# Nanobody design against a bacterial DUF4332 domain-containing protein

A loop glutamate, contacted by both CDR1 and CDR3 of the starting nanobody, marks this site on the target, a bacterial DUF4332 domain-containing protein. All structures and outcomes here are computed predictions, and none comes from an assay.

Target sequence: MGNGTTRKRVIKYTEVKKKMATKKERTRSYPIKTIEGINKVHAGKLARVDIKTTGALLKHSITRRDREELAKKAGISKKLILEWANLSDLLRIKGVGEEYSDMLEEVGVDTVKELKMRNVGNLHPAIKNYCDKSRLVRKAPSQKQVASWITQAKVMKPMLKY

Starting nanobody: QVQLQESGGGLVQAGGSLRLSCAASGRLFSVKAMGWFRQAPGKEREFVAAIRIVGGITYDADSVKGRFAISRDNAKNTVYLQMNSLKPEDTAVYYCAAKVTRVDEFGEEDMNYWGQGTQVTVSS

Computed backbone of the complex, before any changes:
């Protein structure tokens, strides 16, 4: 363990405690094109500013100012940057991939912040109803899976600031 | 993973009408809007019309306003472009496009999937 913050590279095993889970535990990151809305043109623009993963996009999109600066540098609208940052944030949740993150958006859960506030008893039926009506989703998640996502959202370190 | 298939193009006299269809298949749950672009010879591809999947709000380019109408058959995942009062200037390849982002921006670079295009030729 750890140590506090002692040196640049130093890590305290320990202190970071403990709790402090390794960064890796909560920073699931995927190739940027995992986000369906990011086409070749967008991916190229993001690559020119060294953003090639969802984790990198999220990290450079934390504040409103960060997102505005990134939008300017990449030549991509700030609304798109925010949309993709929200998706990147949702993708941090174990069991939520591209398909389920898009599904969550469709039932009004655009952000991790919104997800942690939802009740599984209301959210799961809404998801099931969407999946049944759309007939485009192959398999609705179980109530247990949705409950797990909400629990994860409640304990995750918040990243995006609005 | 979305496929778009246009149909309905062809040759028509000035003043006439055509109806284009675009059938969508594949992973459609993410599609937020569908629309039409066109490209005349020697010109850049330009926006014509779009319709949002939820709510059915439509958008038209000024050059076709009042003459073209976009609509959608919810049950068939098909979008239509009714083109009336056609002019020689409407001659172009017409492309169906779909976007999976929620923002209301309909530039060429904002689209995620494209069809192969269908030729519309308006003779004088």
């Amino acid at each position: 363990m750890g140590n506090g913050t002692t040196r640049k590279r130093v890590i305290k095993y320990t202190e970071v405690k403990k709790k402090m889970a390794t960064k890796k535990e909560r920073t699931r990151s995927y190739p940027i094109k995992t986000i369906e809305g990011i086409n070749k043109v967008h991916a190229g623009k993001l690559a020119r500013v060294d953003i090639k993963t969802t984790g990198a996009l999220l990290k450079h999109s934390i504040t409103r100012r960060d997102r505005e600066e990134l939008a300017k540098k990449a030549g991509i609208s700030k609304k798109l940057i925010l949309e993709w940052a929200n998706l990147s944030d949702l993708l941090r949740i174990k069991g939520v991939g591209e398909e389920y993150s898009d599904m969550l958006e469709e039932v009004g859960v655009d952000t991790v912040k919104e997800l942690k506030m939802r009740n599984v008893g209301n959210l799961h039926p809404a998801i099931k109803n969407y999946c049944d009506k759309s007939r485009l989703v192959r398999k609705a998640p179980s109530q247990k899976q949705v409950a797990s996502w909400i629990t994860q959202a409640k304990v995750m370190k918040p990243m995006l600031k609005y | 993973q979305v496929q778009l298939q246009e149909s309905g193009g062809g040759l028509v006299q000035a003043g006439g009408s055509l109806r284009l269809s675009c059938a969508a298949s594949g992973r459609l749950f993410s599609v937020k809007a569908m629309g039409w672009f066109r490209q005349a010879p020697g010109k850049e591809r330009e926006f014509v019309a779009a319709i949002r999947i939820v709510g059915g709000i439509t958008y038209d380019a000024d050059s076709v306003k009042g003459r073209f109408a976009i609509s959608r058959d919810n049950a068939k995942n098909t979008v239509y472009l009714q083109m009336n009062s056609l002019k020689p200037e409407d001659t172009a390849v017409y492309y169906c496009a779909a976007k999976v982002t929620r923002v209301d921006e309909f530039g060429e670079e904002d689209m995620n999937y494209w069809g192969q295009g269908t030729q519309v030729t308006v003779s004088s």

Numbering is sequential along each chain, without an antibody scheme. The loop glutamate is target E36, followed by G37 and N39. The target also presents acidic helical residues (E83, E98, E99, D102, E105 and E106) and the hydrophobic L80 and L136. Each step mutates the incumbent, the best nanobody so far.

Step 1. F29R and Y113K replace a CDR1 phenylalanine lying against target E99, D102 and L136 and a CDR3 tyrosine hydrogen-bonded to target E36. Modelled with the target, the variant is seemingly a far weaker binder than the starting design. It has no reliable pose. Positive charge might suit this acidic surface, but here it apparently cannot make up for the lost rings.

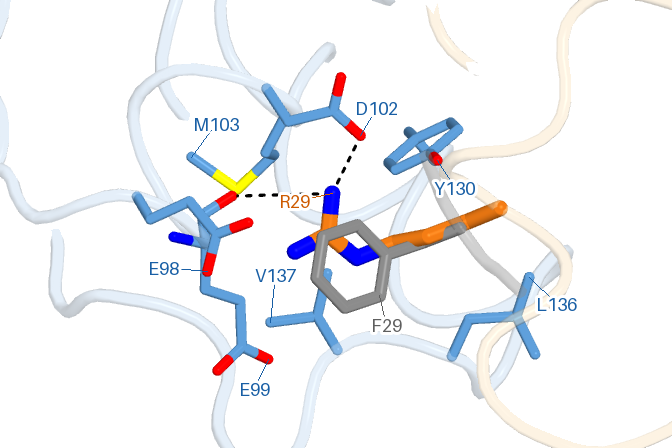
F29R near target E99, D102 and L136, with the old side chain gray, the new one orange and target residues blue. In every panel, a dashed line is a polar contact in that particular model; the description keeps to bonds found in a majority of the models.

Step 2. E105G and N112D alter CDR3, where binder E105 hydrogen-bonds to target S77 and binder N112 to the backbone of target G37. The result is a large loss of predicted affinity, with no dependable placement. Glycine removes the group that reaches S77, and aspartate lacks asparagine's amide donor, so either could be responsible.

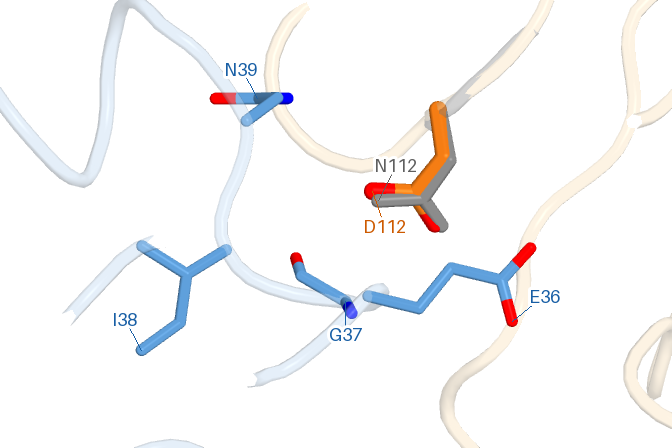
N112D, laid onto the earlier design's pose, near target E36, G37 and N39.

Step 3. V103K and D110F change a valine resting on target K79 and L80 and an aspartate that grazes L80. All told, the variant is predicted to bind far more weakly. Its pose is uncertain, though a lysine beside target K79 could plausibly bring repulsion.

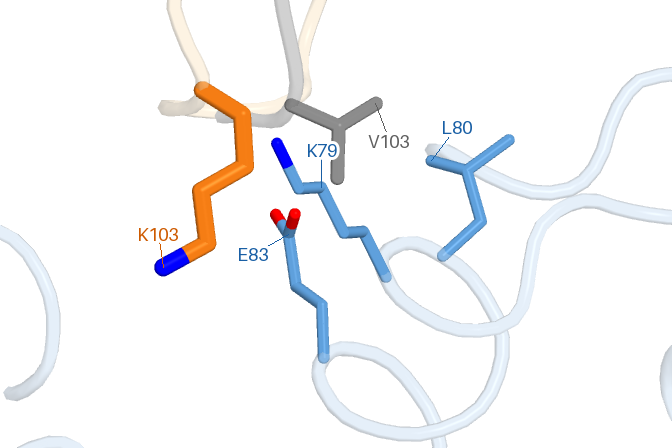
V103K beside target K79, L80 and E83.

Step 4. F29Y adds a hydroxyl to the ring against target E99, D102 and L136, while T101K replaces a threonine nestled against target G37 and L80. The variant's computed affinity is far below the incumbent's. No trustworthy pose emerges; lysine may be too long for the threonine's space, but the tyrosine could also contribute.

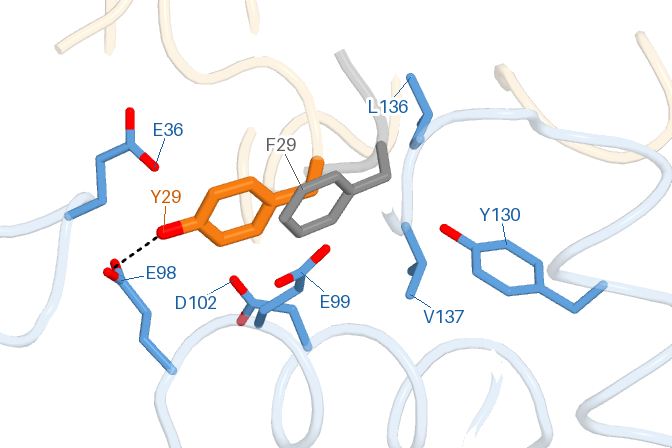
F29Y near target E99, D102, Y130 and L136.

Step 5. F29N and V103Y replace the ring on target L136 and the valine on target K79 and L80. In the model, this variant appears a much weaker binder and has no settled orientation. Lost hydrophobic surface in CDR1 and crowding in CDR3 are both possible causes.

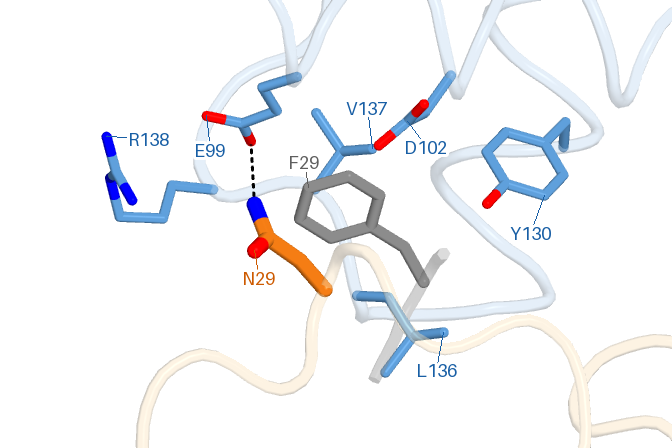
F29N near target E99, D102 and L136.

Step 6. V54I enlarges a CDR2 valine with no lasting target contact, and M111F replaces a methionine whose backbone hydrogen-bonds to target N39. Predicted affinity is about level, so the starting design stays. Binder I54 reaches target Y130 and S134, and binder R102 adds salt bridges to target E83 and D102. However, F111 loses the N39 bond and binder F29 leaves D102, so gains and losses may cancel.

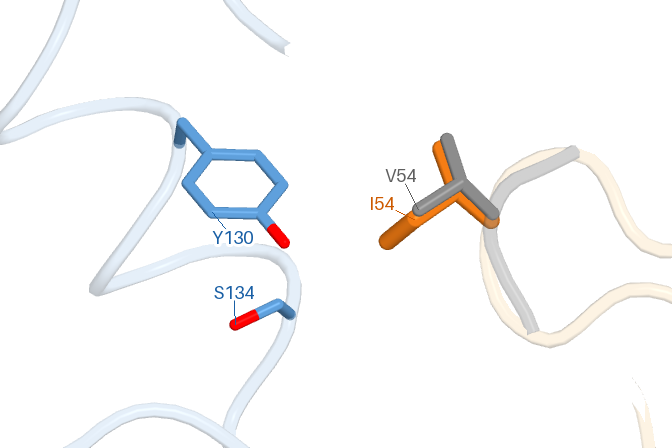
V54I near target Y130 and S134, with the old binder laid onto the new pose.

Step 7. F29W enlarges the ring on target L136. R102Y replaces an arginine that lies against target E83 and E105, bonds to E83 through its backbone and forms a salt bridge with target E106. Overall, the variant is expected to bind far more weakly. It cannot be placed reliably, but losing a positive charge among these carboxylates is a likely cost, as is the larger ring.

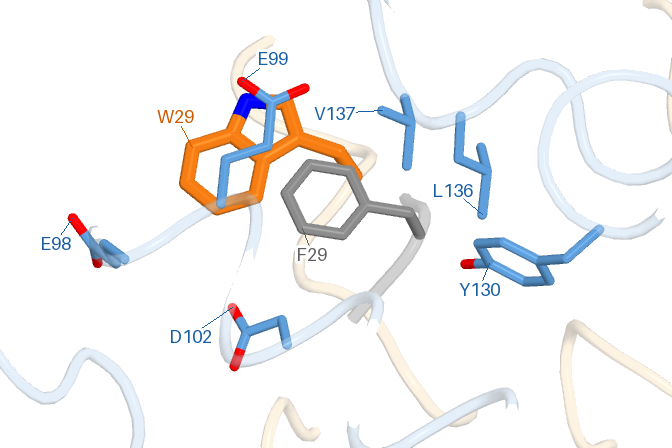
F29W near target E99, D102, Y130 and L136.

Step 8. N112D and Y113V change the neighbours that hydrogen-bond to the target's G37 backbone and E36, respectively. Predicted affinity is much lower than the incumbent's, and the pose is unresolved. Both variants containing N112D fare badly, which fits repulsion near target E36, although neither isolates that mutation.

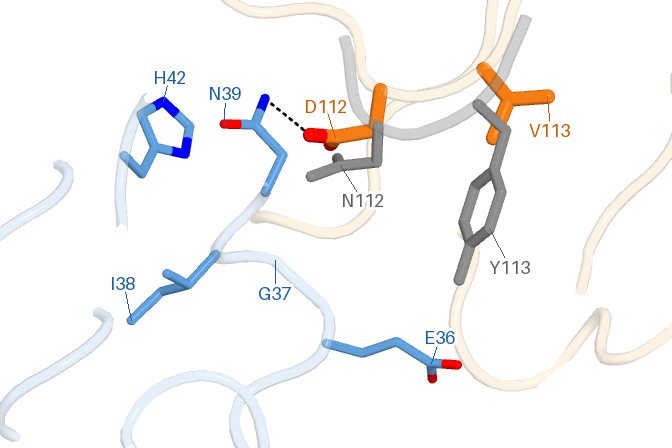
N112D and Y113V beside target E36, G37 and N39.

Step 9. R27G and L28M replace an arginine salt-bridged to target E98 and a leucine against target L136. The modelled variant is seemingly no different as a binder, and the incumbent stays. G27 makes no stable contact, M28 only brushes L136, and binder F29 slips off target D102. These particular contacts appear dispensable.

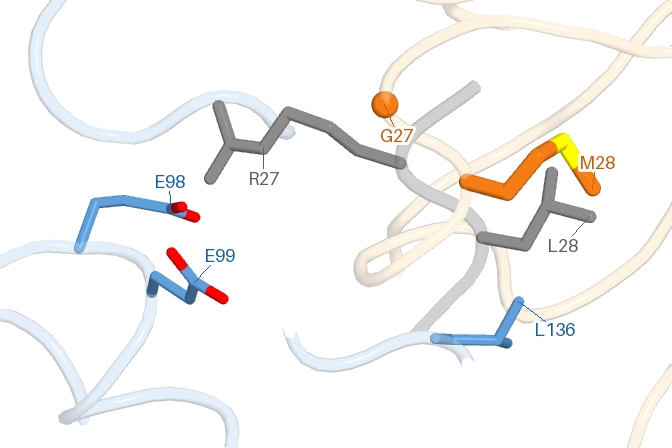
R27G and L28M near target E98, E99 and L136.

Step 10. F29T and R102I put short, branched side chains in place of the ring on target L136 and the arginine paired with target E106. The variant shows a predicted loss of affinity and no convincing pose. Reduced packing, the missing charge or both may account for it.

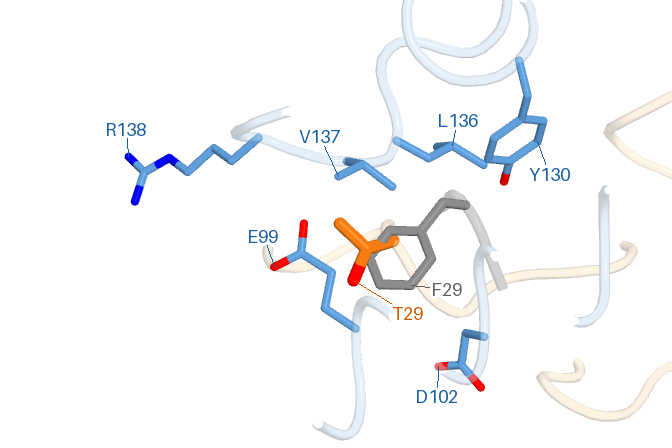
F29T near target E99, D102 and L136.

Step 11. S30A removes the CDR1 hydroxyl that hydrogen-bonds to target E36. All told, the variant is predicted to bind more weakly, and its placement is uncertain. Since this mutation comes alone, it suggests that a polar link from position 30 to E36 helps hold the complex.

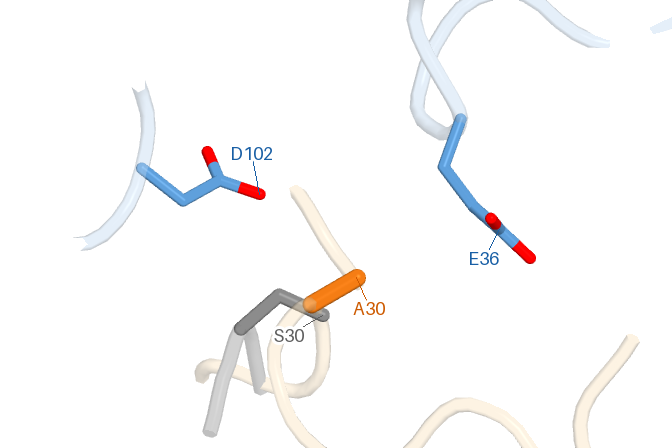
S30A beside target E36 and D102.

Step 12. S30R replaces that same serine, and V100L enlarges a CDR3 valine touching target E36. Computed affinity is higher than the incumbent's, and both mutations are carried forward. R30 forms salt bridges with target E36 and E98, while L100 stays against E36. Binder R27 loses its bridge to E98, binder Y113 its bond to E36, and binder F29 its contact with target D102. Arginine probably improves on serine by adding charge and reach to a hydrogen-bond donor, though the leucine may share the credit.

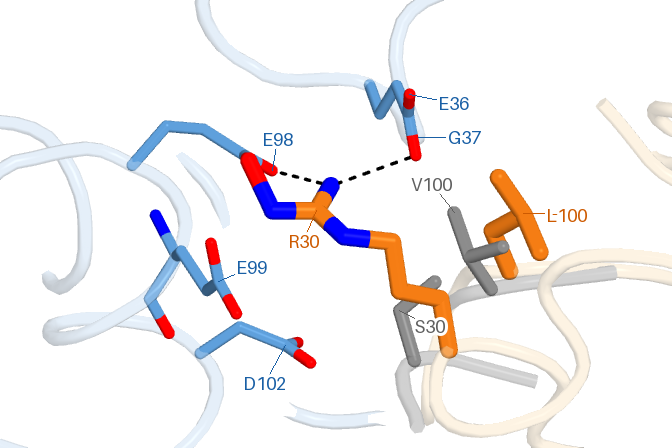
S30R and V100L near target E36, G37, E98 and D102.

Step 13. V103L lengthens the valine that rests on target K79 and L80 and bonds through its backbone to target E83. Modelled in complex, the variant seems a far weaker binder, with no reliable pose. Hydrophobicity is preserved, so shape is the likely problem. A tight space would also fit the losses in variants carrying lysine or tyrosine here.

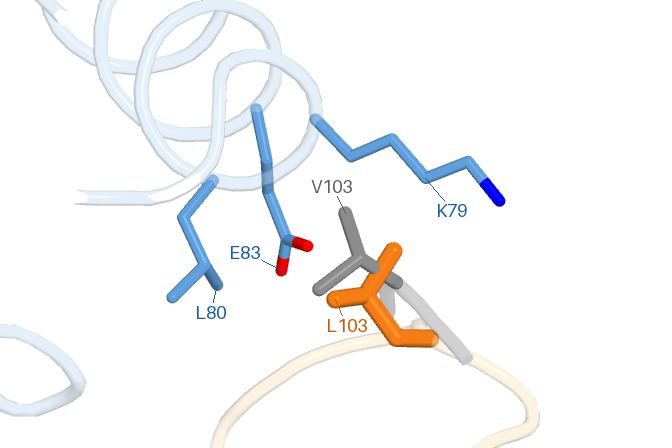
V103L beside target K79, L80 and E83.

Step 14. D110Q neutralizes an aspartate in glancing contact with target H42 and L80. Predicted affinity rises, and the variant becomes the incumbent. Q110 only skims target N39, H42 and L80, so contacts do not explain the gain. Shedding negative charge against a largely acidic site may help.

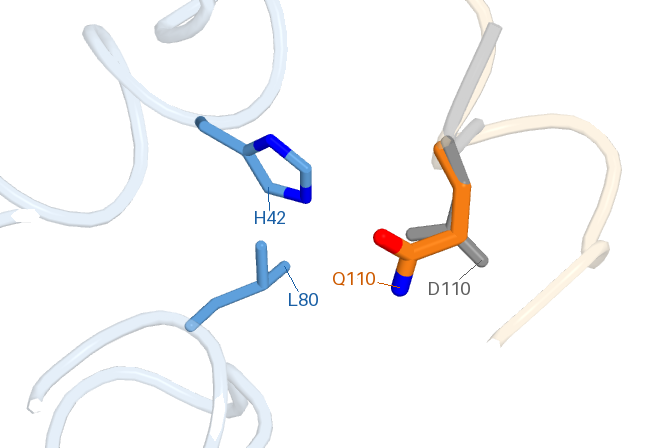
D110Q near target H42 and L80.

Step 15. L28I changes a leucine that now has no stable target contact. E109L replaces a glutamate that touches target V41, forms a salt bridge with target K45 and bonds through its backbone to target N39. Overall, the variant is predicted to bind more strongly, and both mutations are kept. I28 still makes no lasting contact, and L109 retains only the backbone bond. Elsewhere, binder R27 bridges to target E99, binder R30 trades packing against target E98 for a bridge to D102, and binder L100 meets target G37. The benefit may be indirect, through lower negative charge or shifted loops.

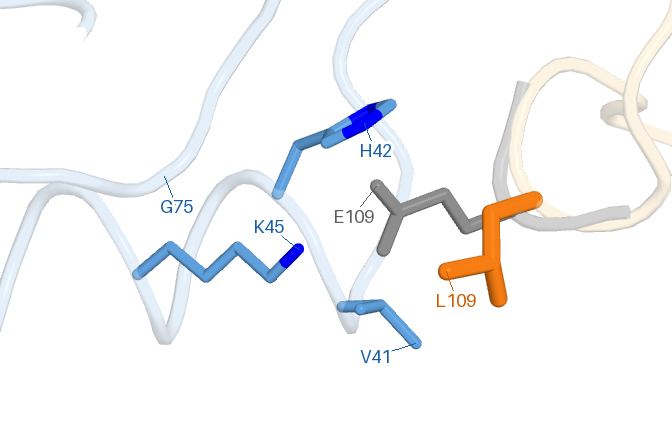
E109L near target V41, H42 and K45.

Step 16. L109Y and Q110F replace the leucine whose backbone bonds to target N39 and the glutamine grazing target L80. Computed affinity is lower than the incumbent's, so neither is kept. Y109 makes backbone bonds to target N39 and H42, F110 lies against target S77 and L80, and binder Y113 regains its bond to target E36. Binder E105, however, loses its bond to S77. The phenylalanine may displace an interaction worth more than the added contacts.

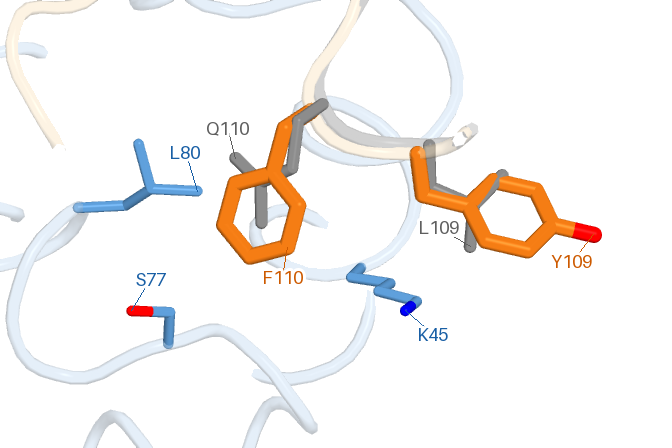
L109Y and Q110F near target K45, S77 and L80.

The best design comes from step 15 and carries L28I, S30R, V100L, E109L and D110Q. It has a confidently modelled interface and is predicted to bind far better than the start.

Final nanobody: QVQLQESGGGLVQAGGSLRLSCAASGRIFRVKAMGWFRQAPGKEREFVAAIRIVGGITYDADSVKGRFAISRDNAKNTVYLQMNSLKPEDTAVYYCAAKLTRVDEFGELQMNYWGQGTQVTVSS

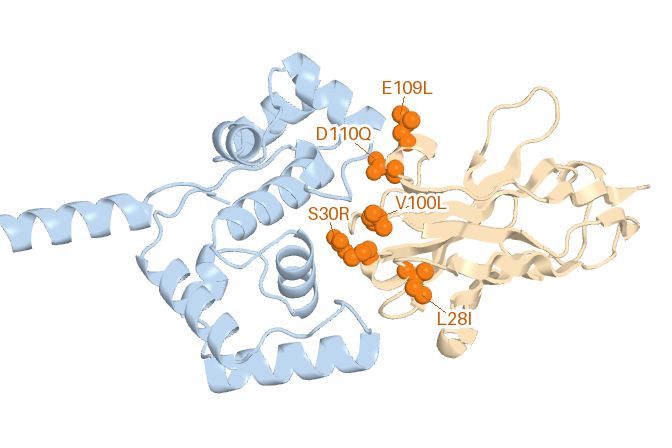
The whole final complex, with the target pale blue, the binder pale orange and side chains that differ from the start as orange spheres.

The predictions favor a binder that meets the target's acidic residues with long, positive side chains at particular positions. Binder R30 pairs with target E36, E98 and D102, and binder R102 with target E83, D102, E105 and E106. Binder K32 and R27 add further bridges, although R27 appears dispensable in the starting design. Lysine at binder positions 101, 103 or 113 occurs only in variants predicted to be far weaker.

Packing appears to depend on fit. The favored binder has compact T101 and V103 against target L80, L100 against target E36 and G37, and F29 against target L136. Even leucine is disfavored at 103. Every variant replacing F29 fares worse, although each carries a second mutation.

The predictions also favor keeping the hydrogen bonds from binder N112 to target G37 and from binder E105 to target S77. Binder positions 109 and 111 hold target N39 through their backbones, and the best design has neutral, non-aromatic side chains at 109 and 110. Acidic residues at those positions, or a pair of aromatic rings, seem best avoided.